Antibody Fv swaps against a Bacillota cupin domain protein

A histidine in a proline-rich loop lay at the heart of the site on this target, a cupin type-2 domain-containing protein from Bacillota. The binder was an antibody Fv. All structures and outcomes described here were computed from predictions of the interface, and none was measured.

Target sequence: METFQLADKMVFSDKSLTKKIIYSDNSILVFVLNFKPGQVLPPHTHPGMVTIVQILQGTAIFTVDGKDTQLTSGQGLICQEKEMLSLQNSGDEDLSLYVTLSPGPENKIFAEEI

Starting Fv: VH: QVQLQQSGAELVRPGTSVKISCKASGYKFTGFAMGWVKQRPGHGLEWIGDILIMFDNTNYNEKFKGKATLTADTSSSTAYMQLSSLTSEDSAVYFCATSDGTPYYWGQGTTLTVSS VL: DIQMTQSSSSFSVSLGDRTTITCKASEDISNFLAWFQQKPGNAPRLLISGATTLQTGVPSRFSGSGSGKDYTLSITSLQTEDVATYYCQQSRKLPYTFGGGTKLEIK

The two are predicted to dock like this:
Amino acid sequence: METFQLADKMVFSDKSLTKKIIYSDNSILVFVLNFKPGQVLPPHTHPGMVTIVQILQGTAIFTVDGKDTQLTSGQGLICQEKEMLSLQNSGDEDLSLYVTLSPGPENKIFAEEI
Amino acid sequence: QVQLQQSGAELVRPGTSVKISCKASGYKFTGFAMGWVKQRPGHGLEWIGDILIMFDNTNYNEKFKGKATLTADTSSSTAYMQLSSLTSEDSAVYFCATSDGTPYYWGQGTTLTVSS
Amino acid sequence: DIQMTQSSSSFSVSLGDRTTITCKASEDISNFLAWFQQKPGNAPRLLISGATTLQTGVPSRFSGSGSGKDYTLSITSLQTEDVATYYCQQSRKLPYTFGGGTKLEIK
């Protein structure tokens, strides 16, 4: 059994978004993404994986296949493997996301912290 | 300091391929995308595509699909662009840039000359 | 694709004057706009990101403004080293696109 604290994963940088790993194996990857106001995650897909995102704090504009959706704390989304995902921290406050990818990615660069 | 060092100028024949390198230092290589931009006299700046290194995910301007191939090697912190089936229209200066959609830091440029 | 239009391709200004360069997007880009300076033989240099955010090391005489589709780069008290071509670029939607550039010259 392993335990973790979300506060330890909510680390922010002026230089870029951060990624803090909670758990990683072949079946699942779980991490926290952290964005200062104005920081952006560019368009990408997660081939072969389903992505589940929950907002822990703050407000984001998500763009999925060209459709914008604003979400805030307590809300989330599910992104299928071929859907193009991007997001920005649209508010004046810090944004933190709880992210789950399943199955775990074959490319181990996904599991490296940022 | 962030540095992007591109490979040197290339003089090549039509119909061949070339691979331009962009070696990064001074930042976390996986924390940004690497974008590529073409500049020709009279044509301004054209975004070719980018590679989002943390997800090994590429986006191409449709205009350059089939022409350009973007890759990265995280062990050497080096991004690459291969241009195939070269014609005189590919003669240009090519830049790499660290990016999150906005190109923050730029390489010095690589001049490609395609001559018959 | 989002077209970025810089209405003037070039113009001449006097040293010390205030100058503005405009950029119009074909659709709302929500401040996903950057300004670049490029001198002959050099790579572009980022001046402004997010329409208004001045980059480290860029002189405070440069500023950005605008919203929606219409954006402006301002240079107060023009200096000789400001002679260059200036580009806008949108990063709201793929493919990312640049304006055609505006070349500043000294009278």

Binder residues carry H: for the heavy chain or L: for the light chain, and target residues have no prefix. Numbering runs sequentially along each chain and follows no antibody scheme.

In the starting model, CDR-H2 surrounded that histidine, His44. H:Leu52 rested on Pro42 and His44, H:Phe55 on Leu41, His44, His46 and Phe110, and H:Met54 on Leu17 and Ile114. H:Asn57 hydrogen-bonded to Thr45, and H:Asn59 to the Pro43 backbone. From the light chain, L:Leu94 met Pro43, L:Phe32 lay against Gln88, and L:Arg92 formed a salt bridge with Asp68.

The first candidate put H:p.Gly31Leu and L:p.Leu94Tyr on the binder, and predicted binding was far down on the starting design. H:Gly31 in CDR-H1 had grazed Ser16 and Ile114, while L:Leu94 in CDR-L3 had sat against Pro43. The variant had no reliable placement on the target. Both swaps added bulk, so crowding was plausible, but neither could be singled out.

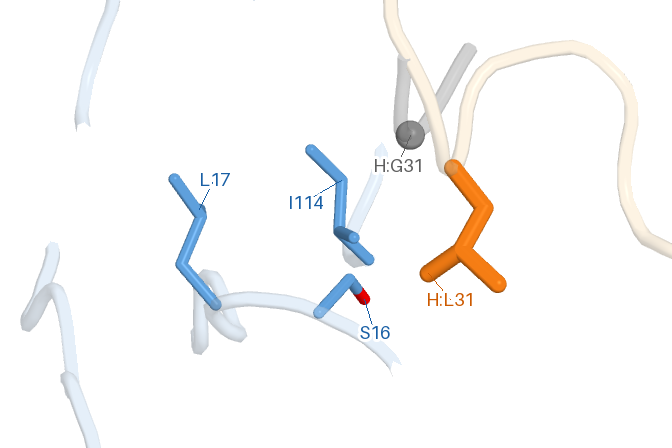
H:p.Gly31Leu near Ser16, Leu17 and Ile114, with the old side chain in gray, the new one in orange and target residues in blue. Here and below, any dashes link polar atoms that lie close in one sampled model; the text follows the consensus of the predictions, so the two can differ.

For L:p.Phe32Asp, binding was expected to fall steeply. The CDR-L1 ring had covered Gln88, and with aspartate there the Fv could not be positioned with confidence. A short, charged side chain was probably a poor substitute for a flat face against the glutamine.

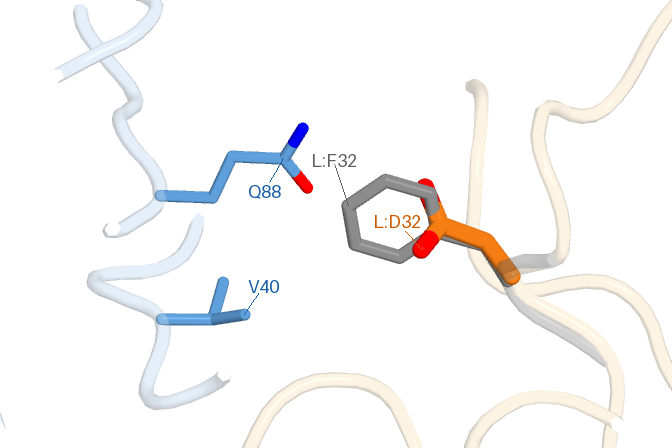
L:p.Phe32Asp beside Val40 and Gln88, with the variant laid onto the earlier design's pose.

The modelled grip of the L:p.Arg92Tyr variant loosened. The salt bridge from CDR-L3 to Asp68 became a hydrogen bond, and H:Asn57 lost a hydrogen bond to Thr45. A neutral donor seemed to suit the carboxylate less well than a positive charge.

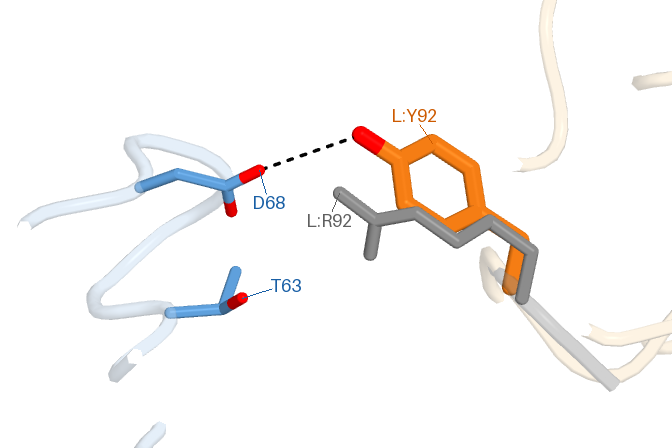
L:p.Arg92Tyr with Thr63 and Asp68.

H:p.Gly31Leu with H:p.Asn59Phe was notable for greatly impairing predicted binding. No dependable complex emerged. Phenylalanine could not have kept the asparagine's hydrogen bond to the Pro43 backbone, and leucine again replaced a glycine close to Ser16 and Ile114. The repeat cast suspicion on H:Leu31, although it was never tried alone.

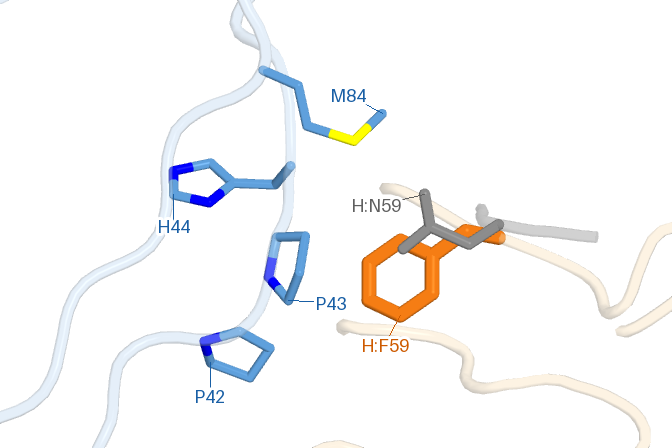
H:p.Asn59Phe with Pro42, Pro43, His44 and Met84.

With H:p.Phe55Leu, H:p.Asn59Ser and L:p.Phe32Trp made together, recognition of the target was predicted to deteriorate badly. These swaps altered the ring beside His44 and Phe110, the amide bonded to Pro43 and the ring on Gln88 all at once. The new arrangement was too uncertain to show which mattered.

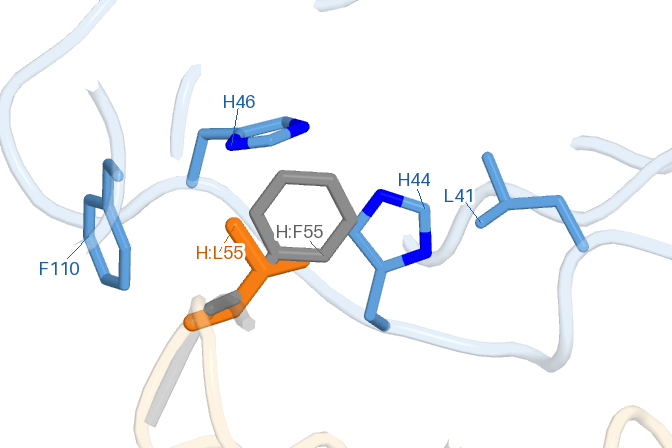
H:p.Phe55Leu among Leu41, His44, His46 and Phe110.

As a variant of the best design so far, still the starting Fv, L:p.Phe32Tyr with L:p.Arg92His was a weaker predicted binder. The tyrosine kept Gln88 and also reached Val40, but the histidine only brushed Asp68. Loss of the salt bridge was the likelier cause, in line with the earlier tyrosine at L:92.

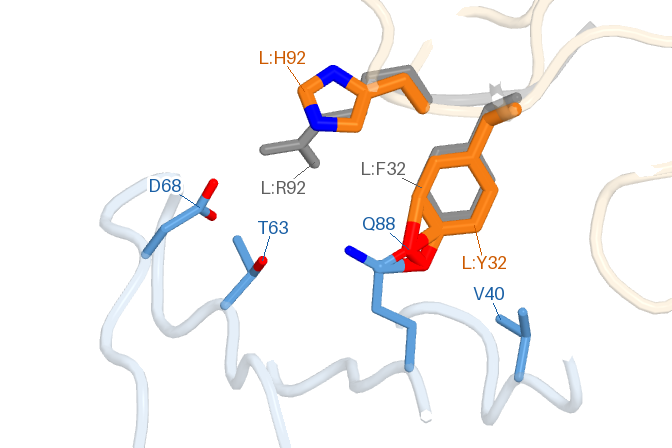
L:p.Phe32Tyr and L:p.Arg92His with Val40, Thr63, Asp68 and Gln88.

H:p.Phe32Ala, H:p.Leu52Ile and L:p.Arg92Glu on the binder sent computed binding far down, with no trustworthy binding mode. The swaps removed a ring from Ser16, reshaped the side chain on Pro42 and His44, and reversed the charge facing Asp68. Repulsion from that aspartate may have contributed.

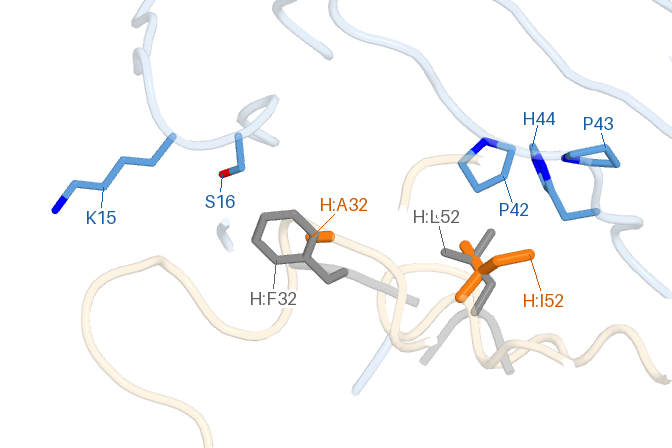
H:p.Leu52Ile and H:p.Phe32Ala with Lys15, Ser16, Pro42, Pro43 and His44.

For H:p.Phe55Leu with L:p.Tyr96Arg, the expectation was a sharp fall in binding. H:Phe55 had nestled among leucine, histidine and phenylalanine side chains, whereas L:Tyr96 had only skimmed Pro42 and Pro43. The variant's position was unresolved, so either the missing H:Phe55 ring or a new charge near the prolines could have been responsible.

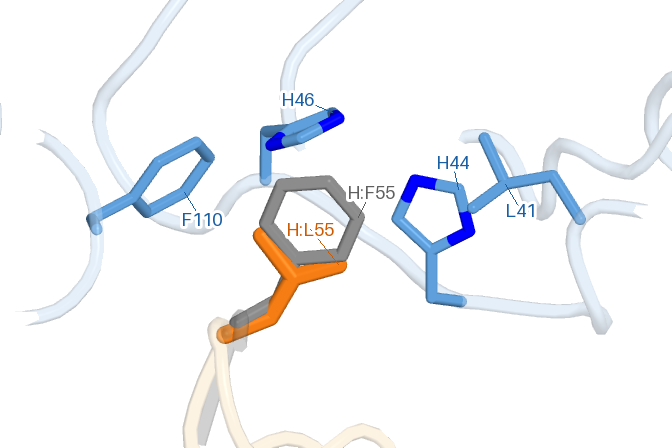
H:p.Phe55Leu with Leu41, His44, His46 and Phe110.

With H:p.Leu52Ile, H:p.Asp56Trp and H:p.Asn59Tyr, the predicted grip loosened greatly. H:Leu52 and H:Asn59 had held the stretch from Pro42 to His44, and H:Asp56 had lightly touched Asn107. The large aromatics may have overfilled CDR-H2, but there was no credible complex in which to check.

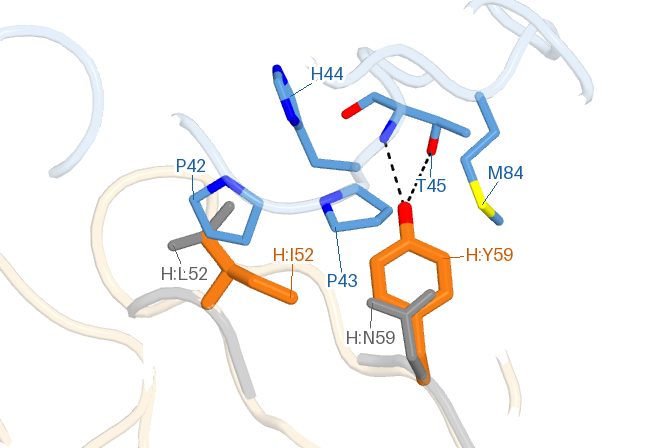
H:p.Asn59Tyr and H:p.Leu52Ile with Pro42, Pro43, His44, Thr45 and Met84.

H:p.Met54Ile was worth a look, because this conservative swap impaired modelled binding. Isoleucine kept Ile114 but traded Leu17 for Lys19, where it packed and made a backbone hydrogen bond. The longer, more flexible methionine probably spanned Leu17 and Ile114 better.

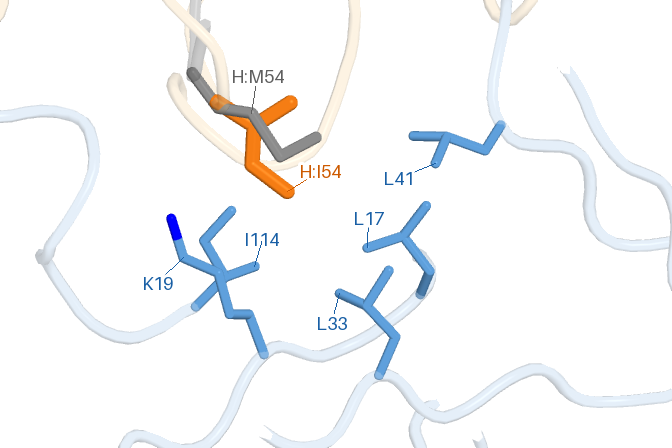
H:p.Met54Ile with Leu17, Lys19, Leu33, Leu41 and Ile114.

Once H:p.Asn57Gln was made, recognition was predicted to improve greatly. Glutamine kept the hydrogen bond to the Thr45 backbone but gave up the other bond to Thr45 and the packing on His44. Elsewhere, the H:Gly26 backbone gained a hydrogen bond to Lys15, while H:Phe55 left His46 and H:Thr74 left Ile109. These contacts did not readily explain so large a gain. The candidate became the best design so far.

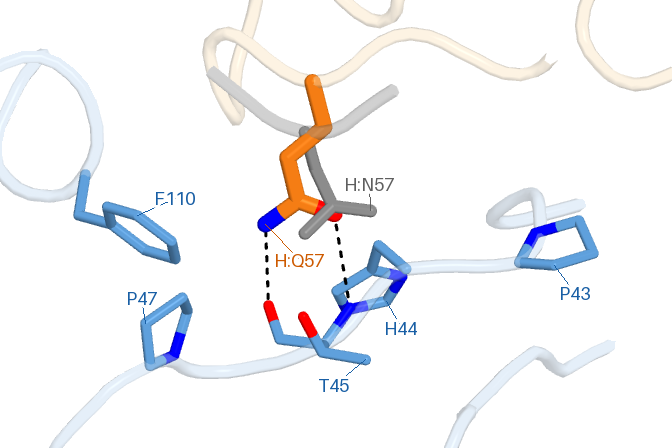
H:p.Asn57Gln with Pro43, His44, Thr45, Pro47 and Phe110.

As a variant of that design, L:p.Lys93Arg was predicted to bind about equally well. Lysine had made no lasting contact, and arginine reached the Gly66 backbone with a hydrogen bond. That bond may have offered little over contact with water, and the swap was not kept at this step.

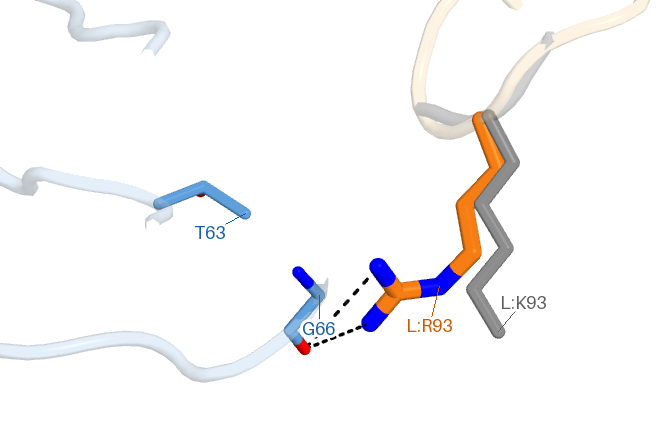
L:p.Lys93Arg with Thr63 and Gly66.

H:p.Phe55Leu and L:p.Phe32Ser on the binder left predicted binding far below the best design so far. Leucine held His44 and Phe110 but lost Leu41, and serine let go of Gln88. The H:Gly26 bond to Lys15 and the H:Met54 contact with Leu17 also disappeared. Both smaller side chains covered less of the target, though their shares of the loss could not be separated.

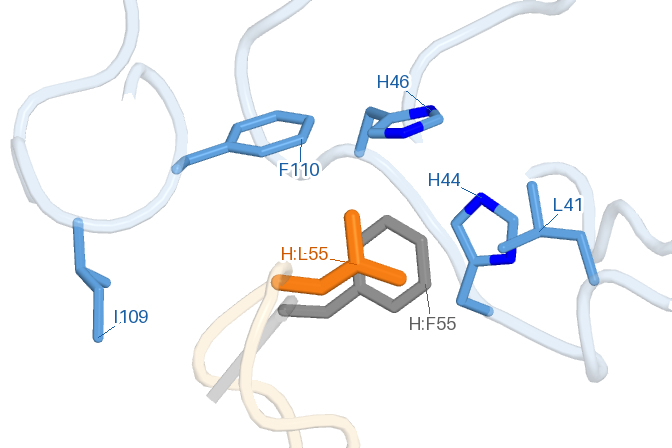
H:p.Phe55Leu with Leu41, His44, His46, Ile109 and Phe110.

For H:p.Asp100Gly, binding was expected to drop heavily. The CDR-H3 aspartate had leaned on Val40, whereas glycine scarcely reached Val40 or Pro42, and the Fv shifted. H:Lys28 moved from Ile114 to a salt bridge with Glu112, H:Thr30 settled on Ile109, and H:Gly26 and H:Phe32 lost Lys15. The aspartate may have steadied its loop and with it the binder's orientation.

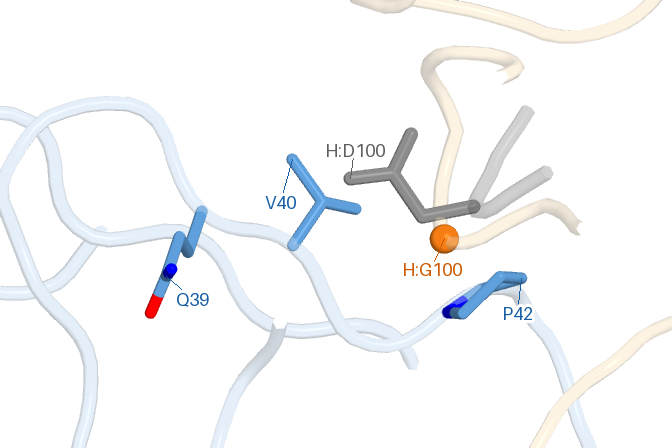
H:p.Asp100Gly with Gln39, Val40 and Pro42.

The computed grip of the H:p.Thr30Val variant loosened. Like the similarly sized threonine, valine only grazed Ile109, Glu112 and Ile114. H:Phe55 regained His46 and H:Thr74 regained Ile109, but H:Met54 lost Leu17 and Leu41, and H:Gly26 lost Lys15. Valine apparently removed a hydroxyl without adding useful reach.

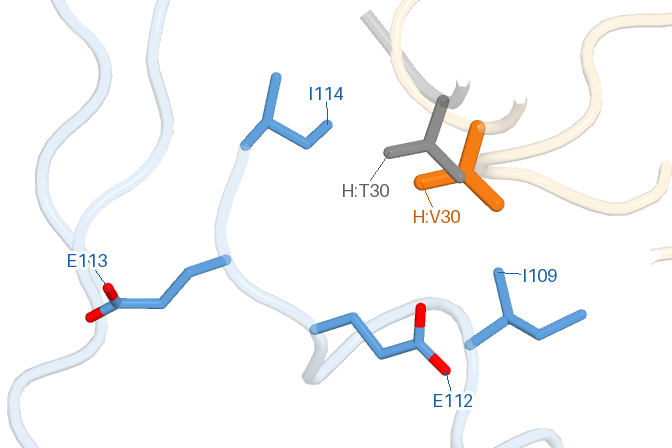
H:p.Thr30Val with Ile109, Glu112, Glu113 and Ile114.

H:p.Thr30Leu with H:p.Gly31Ala was notable for improving predicted binding. Leucine settled against Ile109, Glu112 and Ile114, which threonine had merely brushed. Alanine, like glycine, stayed in light contact with Ser16 and Ile114, and H:Gly26 and H:Phe32 lost Lys15. The longer reach of leucine was a plausible explanation, though neither swap was isolated. Both were carried forward.

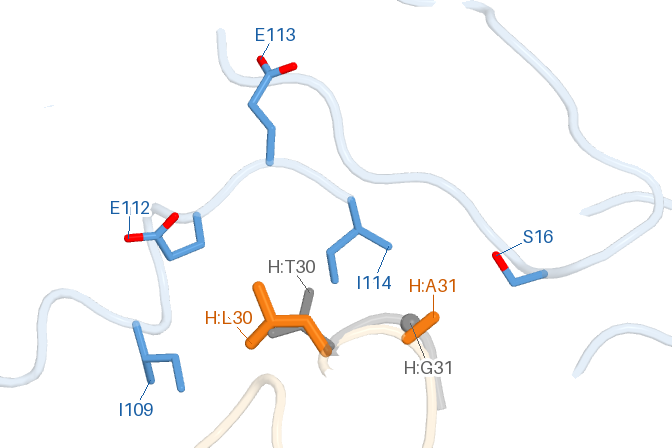
H:p.Thr30Leu and H:p.Gly31Ala with Ser16, Ile109, Glu112, Glu113 and Ile114.

With H:p.Gln57Asn, L:p.Phe32His and L:p.Lys93Arg made on that design, recognition was predicted to improve. The restored asparagine kept glutamine's contacts with Thr45, added a further hydrogen bond to it and lay against His44 again. L:His32 hydrogen-bonded to Gln88 where phenylalanine had only packed, L:Arg93 found no stable partner, and H:Phe55 gained the target's Phe31. Since glutamine had earlier outperformed asparagine, the preference at H:57 may have depended on its surroundings, or the other swaps may have outweighed a cost. All three were kept.

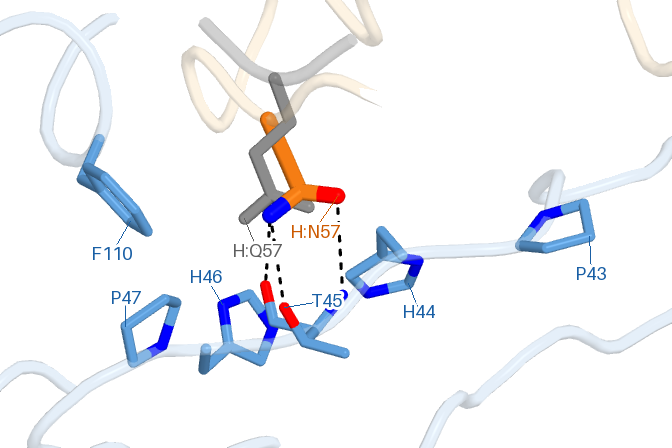
H:p.Gln57Asn with Pro43, His44, Thr45, His46, Pro47 and Phe110.

This last candidate was the best overall and was predicted to bind far better than the start. It differed from the starting Fv by H:p.Thr30Leu, H:p.Gly31Ala, L:p.Phe32His and L:p.Lys93Arg.

Final Fv: VH: QVQLQQSGAELVRPGTSVKISCKASGYKFLAFAMGWVKQRPGHGLEWIGDILIMFDNTNYNEKFKGKATLTADTSSSTAYMQLSSLTSEDSAVYFCATSDGTPYYWGQGTTLTVSS VL: DIQMTQSSSSFSVSLGDRTTITCKASEDISNHLAWFQQKPGNAPRLLISGATTLQTGVPSRFSGSGSGKDYTLSITSLQTEDVATYYCQQSRRLPYTFGGGTKLEIK

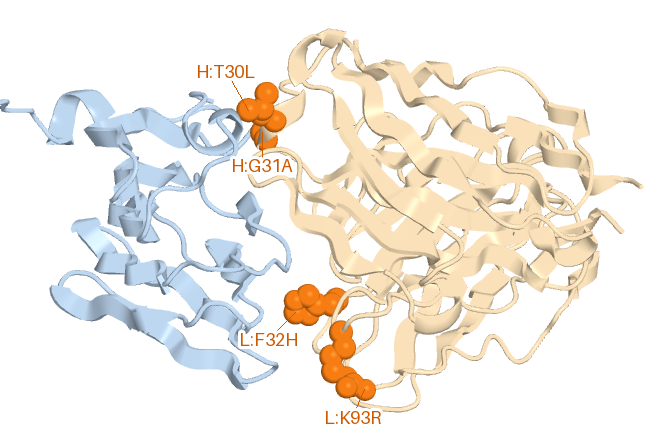
The final complex, with the target in pale blue, the binder in pale orange and side chains that differ from the start as orange spheres.

The predictions favored a binder whose CDR-H2 wrapped the stretch from Leu41 to His46. That meant an aromatic ring at H:55, leucine at H:52, a flexible methionine at H:54 reaching Leu17 and Ile114, and amides for the loop backbone, with asparagine at H:59 and either asparagine or glutamine at H:57. Support for H:52, H:55 and H:59 came only from contacts and combined swaps.

Around this core, the predictions favored arginine at L:92 facing Asp68, aspartate at H:100 against Val40, and a ring at L:32 beside Gln88, where the best design had a hydrogen-bonding histidine. In CDR-H1 they favored a hydrophobic side chain at H:30 long enough to lie against Ile114, next to a small residue at H:31. They argued against losing the charge at L:92, shrinking L:32, H:55 or H:100, and placing isoleucine at H:54 or valine at H:30. Every candidate with a bulky residue at H:31 or H:59 was also predicted to bind far more weakly.